The target is a YdeI/OmpD-associated family protein from Macrococcus bohemicus.

Target sequence: MKIHFYIKEAIRIEKSGVKSPKKEHGPLEIPLELEEAFKENERLREAFYKLTPGRQRAYAIEISKAKRSETKRNRIEKYTEKIYQGKGLLER

Starting binder: SNDDDRYSDKDIALIIGDFLDDAERFIKAVRAGKLSEGELRAILRELREYVEFSRHILRNNPEMDPGLRREVESVIRILERRIREVERRLQ

Structure prediction before any mutation:
């Protein structure tokens, strides 16, 4: 099995002190339903983009994992308060 | 566990990669020595959450590629070292 390039490169950079190439992780993909929610809720959009990139990606992936748009919307509603508070997906 | 707790190997790699990239940026700022106590505590909260999420991934994805699993474990060790570095700065 191949060792995943992004993690392997990030570990190598941490050990050597060289900066990580930002392009290696790829741009964050925001699911359509989250974009729609941002249009209807500016507070949510502002709070989401204040999160660290790692938290943004974790939420985006969690929402995108659902097959149905209604499930995606339910997850967005579920996580909205945490996002307002600047919290990560599992944070209490 | 249900499918909502599972992540593909690709998704795991993306999430864990971002955690390391964030941690690299945080530690450069910490080492620069210009952060307030509040900012240091905010960084510590972020790093601790990244460790918790990474452990959640390990627990809930037993079919993960063994090589990727080892890399996630290595990431956790790195994050924990960075947490201790920030903690020392707060003492």
């Amino acid at each position: 099995m191949k060792i995943h390039f992004y993690i392997k490169e990030a570990i190598r950079i941490e050990k050597s002190g060289v900066k990580s190439p930002k392009k290696e992780h790829g741009p964050l993909e925001i699911p359509l339903e989250l974009e729609e929610a941002f249009k209807e809720n500016e507070r949510l959009r502002e709070a989401f983009y204040k999160l660290t990139p790692g938290r943004q990606r974790a939420y985006a992936i969690e929402i995108s994992k659902a097959k149905r748009s209604e499930t995606k919307r339910n997850r967005i509603e579920k996580y909205t308060e945490k996002i307002y508070q600047g919290k990560g997906l599992l944070e209490r | 566990s249900n499918d909502d707790d599972r992540y593909s190997d690709k998704d795991i790699a993306l999430i864990i990669g971002d955690f390391l990239d964030d941690a690299e940026r945080f530690i450069k700022a910490v080492r620069a020595g210009k952060l307030s106590e509040g900012e240091l505590r905010a960084i510590l909260r972020e790093l601790r959450e990244y460790v918790e999420f990474s452990r959640h991934i390990l627990r809930n994805n037993p079919e993960m590629d063994p090589g990727l699993r080892r890399e996630v474990e290595s990431v956790i060790r790195i994050l924990e070292r960075r947490i201790r570095e920030v903690e020392r700065r707060l003492q």

None of these binders has been made or tested, and all structures and binding effects are predictions.

## Mutant 1: D5->Q + D22->I + E71->N

The starting binder is the first template, the design against which a mutant is judged. Its loop residue D5 grazes target K65, and E71, in helix 3, rests on target I7. D22, in helix 1, lies against target P53 and hydrogen-bonds to the backbone of target G54.

On assessment, the mutant is predicted to underperform the template by a wide margin and is set aside. It cannot be placed reliably on the target. Isoleucine cannot make the hydrogen bond that D22 supplies, a plausible cause, although the three mutations are not separated.

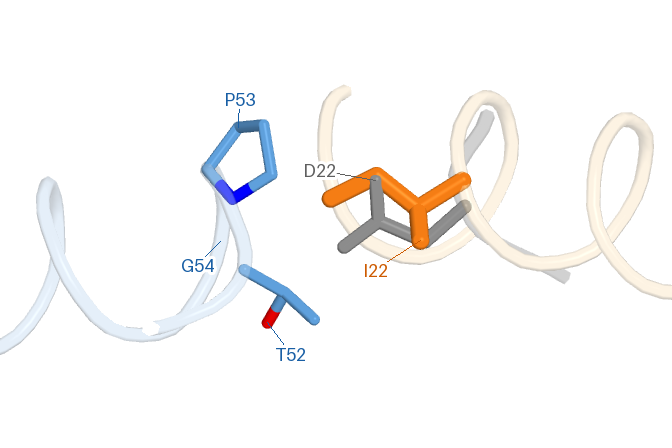
D22->I near target T52, P53 and G54, with the old side chain in gray, the new one in orange and the target's residues in blue. Dashes in these pictures mark polar contacts in a single prediction; the discussion ignores those that don't recur across predictions.

## Mutant 2: E49->Y

E49, in binder helix 2, forms a salt bridge with target R55 and touches target E91.

The substitution is predicted to enhance affinity, and this mutant becomes the template. Y49 lies against target R55, G88, L90 and E91 and hydrogen-bonds to the backbone of L89 and L90. A broad ring with a polar tip probably suits this loop better than a carboxylate placed beside the acidic E91. Elsewhere, binder D18 gains contact with target G54, while binder Y7 loses its hydrogen bond to target E62 and binder F26 leaves target T52.

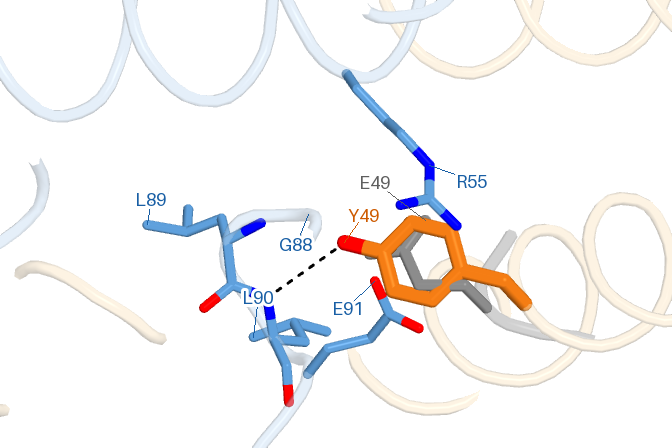
E49->Y with target R55 and G88 to E91.

## Mutant 3: G17->Y + D18->F + D65->N

In binder helix 1, G17 brushes target H25, while D18 touches target G54 and forms a salt bridge with target R57. The binder's loop residue D65 contacts target H4.

Computationally, the mutant binds far less favorably than the template, which is retained. No dependable binding arrangement emerges. Adjacent aromatic rings may crowd a surface that previously accommodated small residues, but the loss cannot be assigned to any one mutation.

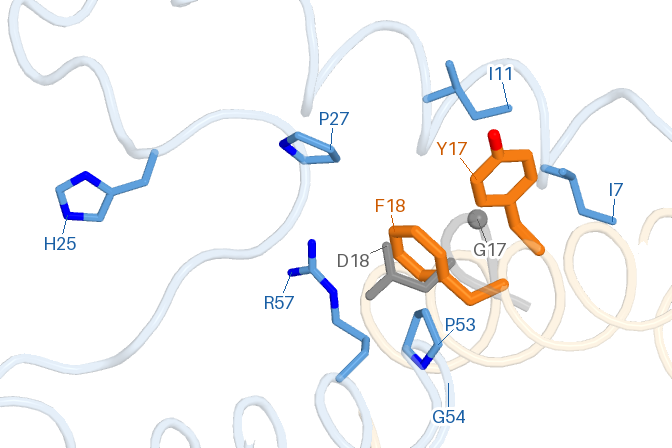
G17->Y + D18->F with target residues including H25, P53, G54 and R57.

## Mutant 4: D11->N + E52->M

D11, in binder helix 1, sits against target I61. E52, in helix 2, has no persistent contact with the target.

The pair appears beneficial to predicted binding, and both mutations enter the template. N11 keeps the contact with I61, and M52 reaches target L90. Each change removes a charge near a hydrophobic side chain, which could make that surface less costly to bury. Either or both may be responsible.

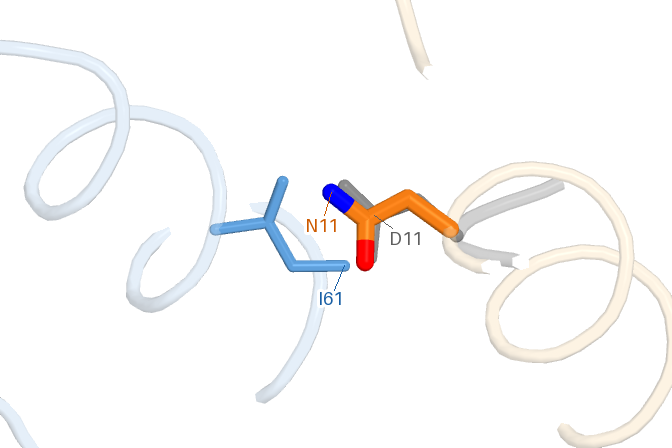
D11->N beside target I61.

## Mutant 5: E71->Y

In the current template, binder E71 makes no lasting contact with the target.

The prediction for E71->Y is a worse binder, so the template stands. The tyrosine finds no steady partner either, yet the binder settles in a different position and its Y49 loses both the packing and the backbone hydrogen bond with target L90. That loss may account for the result, although the contacts do not show how position 71 causes the movement.

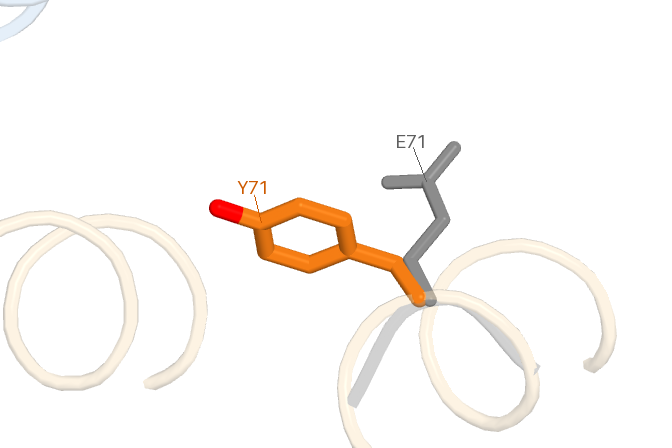
E71->Y, with the old binder overlaid on the new pose and no target residue near enough to draw.

## Mutant 6: Y49->E

Binder Y49 spans target R55, G88, L90 and E91 and hydrogen-bonds to the backbone of L89 and L90. This mutation restores the original glutamate, now alongside N11 and M52.

When assessed, the mutant falls far below the template in predicted binding, and tyrosine stays. E49 recovers its salt bridge with R55 and still touches E91, but the backbone hydrogen bonds are gone. The binder's Y7 regains target E62, and its F26 and Y50 regain target T52, without making up the difference. Tyrosine is thus favored in both backgrounds, probably for its close fit to the target loop.

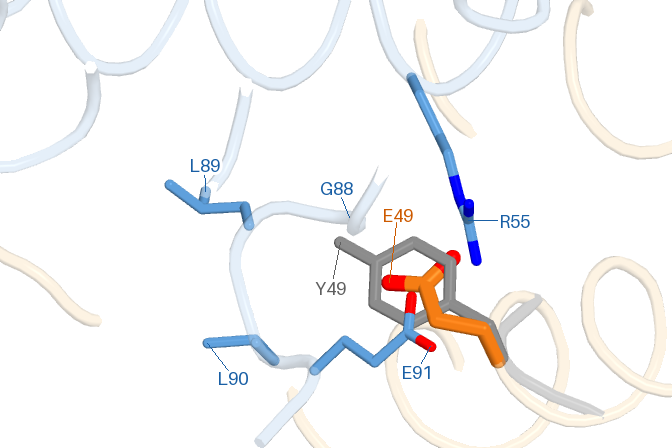
Y49->E with target R55 and G88 to E91, the old binder overlaid on the new pose.

## Mutant 7: Y49->K + F53->Q

Binder Y49 engages target R55 and the loop from G88 to E91. One helical turn along, binder F53 nestles against target A58, L89 and L90.

The double substitution is predicted to reduce affinity sharply and is not kept. The modelling yields no trustworthy complex. Replacing both rings with flexible polar chains probably leaves the target's leucines poorly covered, and lysine would bring a positive charge toward target R55. The share of each mutation is unknown.

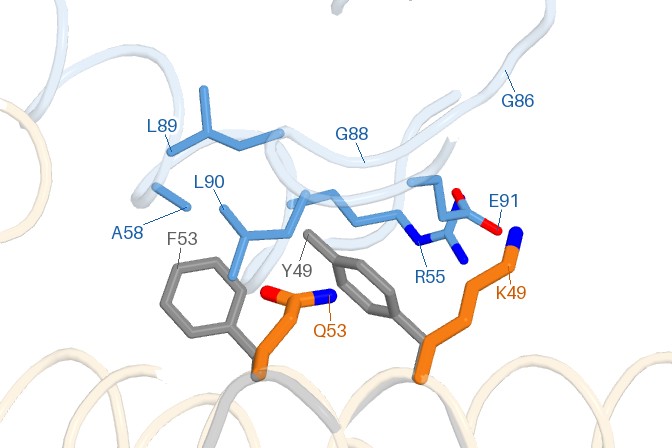
Y49->K + F53->Q, laid onto the earlier design's pose, with target residues including R55, A58, L89 and L90.

## Mutant 8: E71->F

Binder E71, still without a steady partner on the target, is now replaced by phenylalanine.

In the calculations, this mutant binds less favorably than the template and is dropped. F71 does reach target A10, but the binder moves and its Y49 again loses its packing and hydrogen bond with target L90. The parallel with tyrosine suggests that a ring at position 71 disturbs a more valuable part of the interface, whether or not it makes a contact of its own.

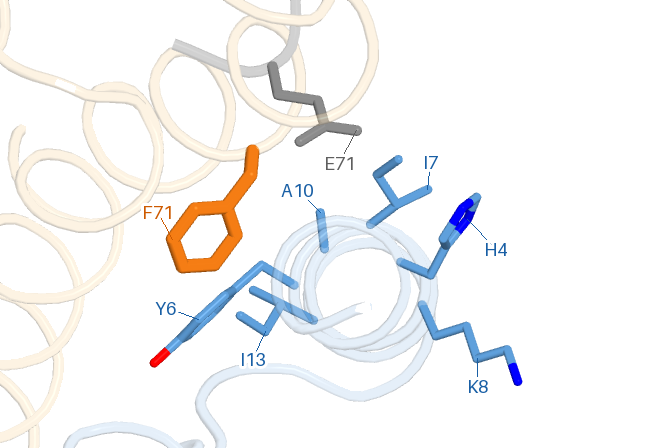
E71->F with target residues including Y6, I7 and A10.

## Mutant 9: K10->W + F53->L + E71->P

Neither K10, in binder helix 1, nor binder E71 touches the target consistently. Binder F53 covers target A58, L89 and L90.

The combination appears detrimental to modelled binding, leaving the template unchanged. W10 meets target Y6 and P71 meets target H4, but L53 only skims the patch that phenylalanine covered. The binder is displaced, and its Y49 trades the hold on target L90 for packing against L89. Leucine may be too small for this patch, though the tryptophan or a proline within helix 3 could also be the cause.

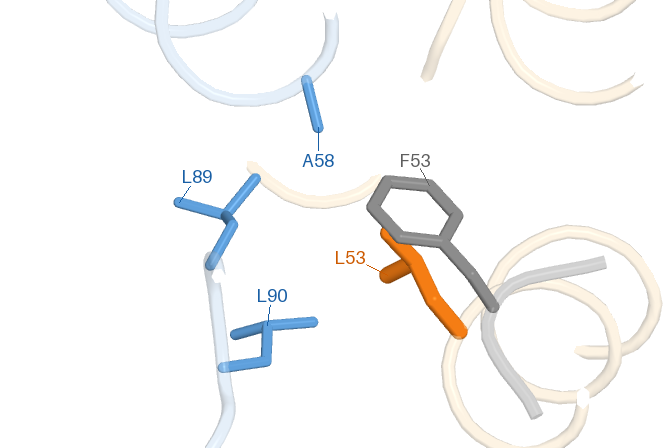
F53->L with target A58, L89 and L90.

## Mutant 10: K10->F + E46->Q

Binder K10 has no regular partner on the target. E46, in binder helix 2, lies against target T52 and R55, hydrogen-bonding to the threonine and forming a salt bridge with the arginine.

The computed result is a much worse binder, and neither mutation is kept. F10 makes no stable contact, and Q46 is only loosely in touch with T52 and R55. The binder shifts, and its D4 loses a backbone hydrogen bond with target K65. Removing the negative charge opposite R55 is a likely cause, but a contribution from K10->F cannot be excluded.

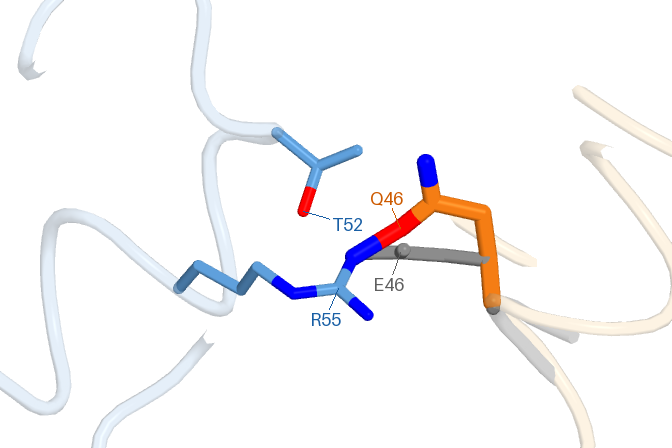
E46->Q with target T52 and R55.

## Mutant 11: D18->A

Binder D18 rests against target G54 and R57 and pairs with the arginine's charge.

Assessed on its own, D18->A is predicted to outperform the template and is adopted. A18 still touches R57, without a salt bridge. Binder L14 now reaches target I61, Y50 hydrogen-bonds to target T52, and D3 pairs with target R75, while binder D4 gives up its backbone bond with target K65. A small, helix-favoring residue may let helix 1 seat more comfortably. This would also fit the predicted loss in the mutant carrying the bulky F18.

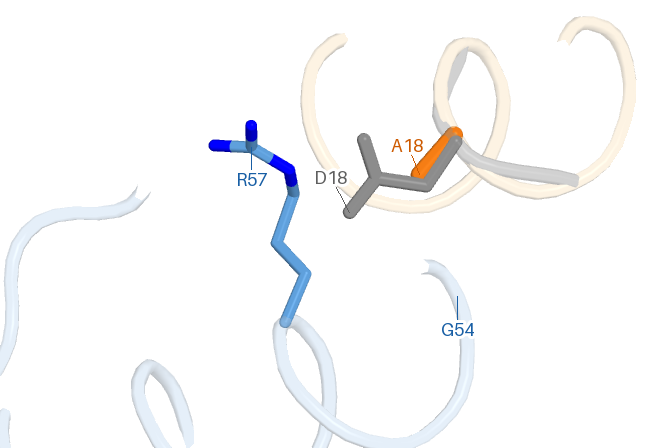
D18->A with target G54 and R57, the old binder overlaid on the new pose.

## Mutant 12: D5->N

D5, in the binder's N-terminal loop, makes only glancing contact with target K65.

The substitution is neutral with respect to predicted affinity and is not carried forward. N5 touches K65 just as lightly, so the charge here seems to matter little. This hints that position 5 was not the main problem in mutant 1, although the replacement there was glutamine.

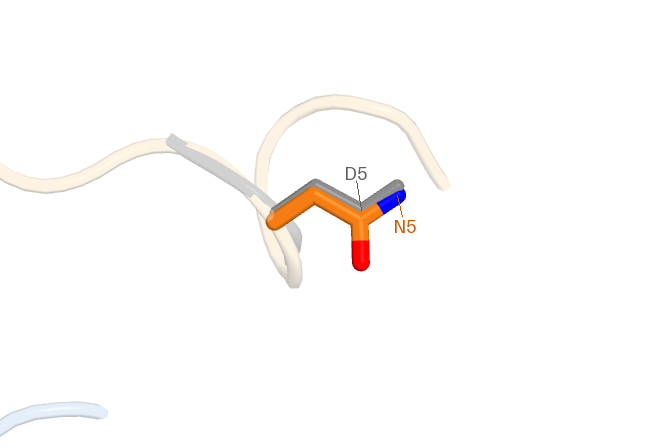
D5->N, with the old binder overlaid on the new pose and no target residue within drawing range.

## Mutant 13: I43->W

I43, in binder helix 2, has no sustained contact with the target.

Computationally, the mutant binds comparably to the template, which keeps its isoleucine. W43 also stays clear of the target, so its larger hydrophobic surface presumably adds nothing to the interface.

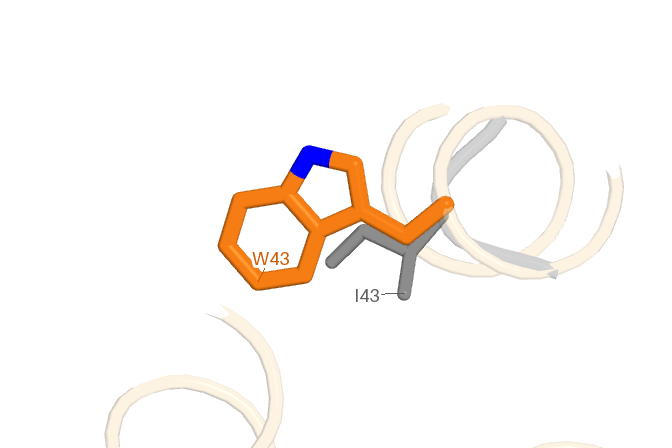
I43->W, with the old binder overlaid on the new pose and no target residue close enough to show.

## Mutant 14: K28->M

K28, in binder helix 1, just reaches target K19, which carries the same charge.

K28->M appears inconsequential for predicted binding and is not retained. M28 has no steady contact, the binder shifts, and its D3 loses the salt bridge with target R75. Any repulsion between the lysines is probably too weak for its removal to help.

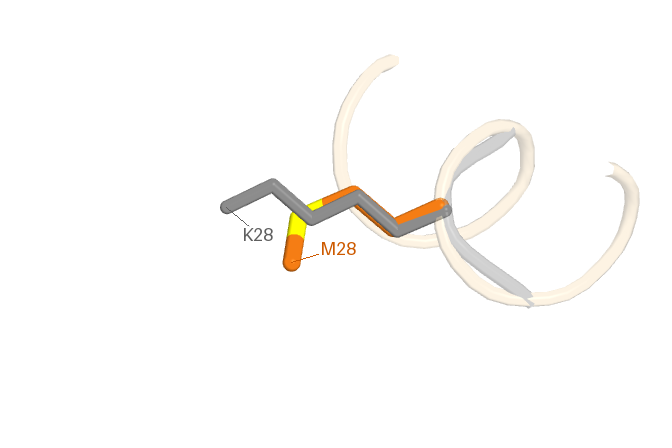
K28->M, with the old binder overlaid on the new pose and no target residue near enough to appear.

## Mutant 15: D3->E + K28->E + E39->R

The binder's loop residue D3 makes a backbone hydrogen bond with target K65 and a salt bridge with target R75. Binder K28 grazes target K19, and E39, in helix 2, has no consistent partner.

The prediction is essentially no change in binding, and the template remains. E3 loses the contacts of D3, E28 only brushes K19 despite its opposite charge, and R39 makes no steady contact. Binder D21 gains a hydrogen bond to target H25, and binder D65 touches target H4. These peripheral changes may be individually minor, or they may cancel.

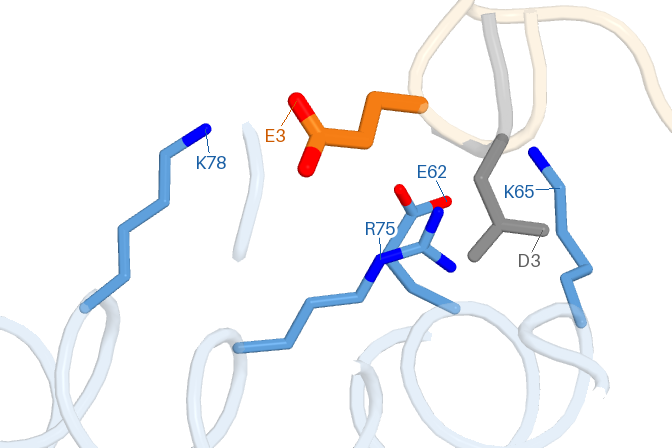
D3->E with target E62, K65, R75 and K78.

## Mutant 16: A13->T

A13, in binder helix 1, makes no dependable contact with the target in this template.

On assessment, the mutant is predicted to perform like the template, and alanine stays. T13 gains no lasting contact, which suggests that a modest increase in size and polarity is tolerated here without benefit.

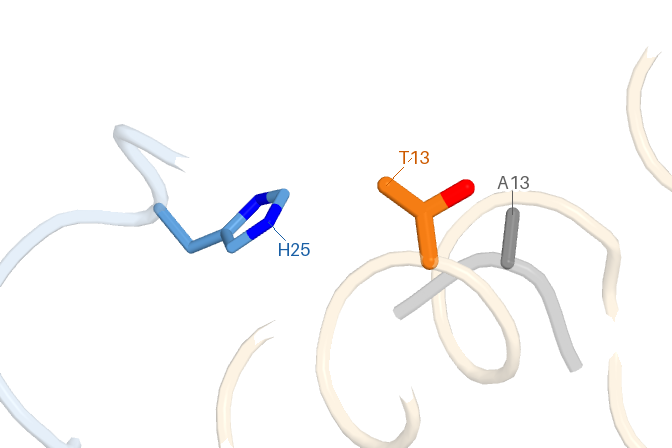
A13->T with target H25.

## Mutant 17: I15->L + E46->D + E63->N

Binder I15 leans on target I61. Binder E46 lies against target T52 and R55, with a hydrogen bond to the former and a salt bridge to the latter. The binder's loop residue E63 has no steady contact.

The triple substitution is predicted to enhance affinity and becomes the template. L15 reaches target A58 as well as I61, D46 keeps only the salt bridge with R55, and N63 remains unengaged. Binder F26 returns to target T52, while binder L14 and A18 lose touch with target I61 and R57, respectively. Leucine may fit the hydrophobic surface better, but no mutation is isolated. Together with the Q46 mutant, the result suggests that charge matters more than length at position 46.

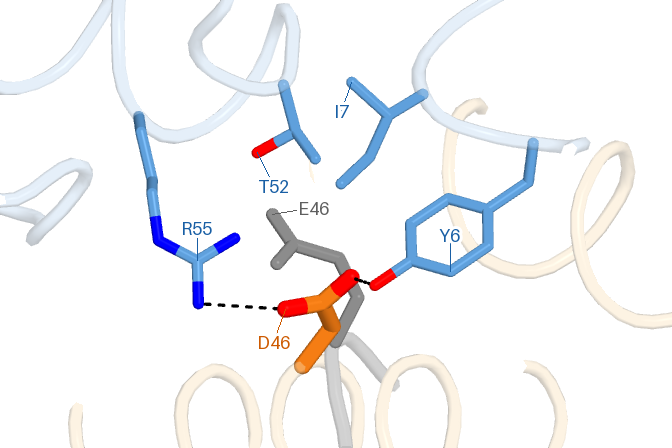
E46->D with target residues including T52 and R55.

## What the predictions favor

The best design is mutant 17, which carries D11->N + I15->L + D18->A + E46->D + E49->Y + E52->M + E63->N. It is predicted to bind far better than the starting binder, and its interface is modelled with confidence.

Final sequence: SNDDDRYSDKNIALLIGAFLDDAERFIKAVRAGKLSEGELRAILRDLRYYVMFSRHILRNNPNMDPGLRREVESVIRILERRIREVERRLQ

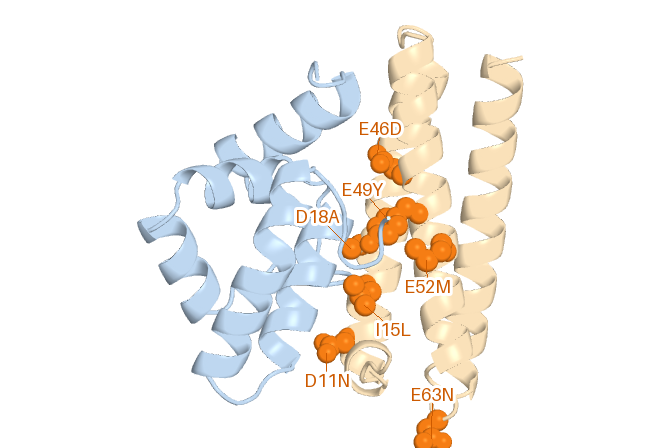
The final complex, with the target in pale blue, the binder in pale orange and the side chains that differ from the start as orange spheres.

The predictions most clearly favor tyrosine at binder position 49, where it covers target R55 and the G88 to E91 loop and hydrogen-bonds to that loop's backbone. Around it, the favored design presents F53 to target A58, L89 and L90, with M52 and H56 also against L90. An acid at binder position 46 pairs with target R55, and binder R45 pairs with target E91.

Along helix 1, the predictions favor a small residue at position 18. The binder's uncharged N11 and hydrophobic L15, joined by loop residue Y7, meet target I61, though the support for N11 and L15 comes only from combined mutations. Binder F19 and D22 meet target G54, the aspartate through a backbone hydrogen bond, while binder F26 and Y50 engage target T52.

The predictions disfavor glutamate at binder position 49 and aromatic rings at 71. With less certainty, they also argue against bulk at 17 and 18, replacing D22 or F53, and neutralizing position 46. The changes tried at peripheral positions 3, 5, 13, 28, 39 and 43 bring no predicted gain.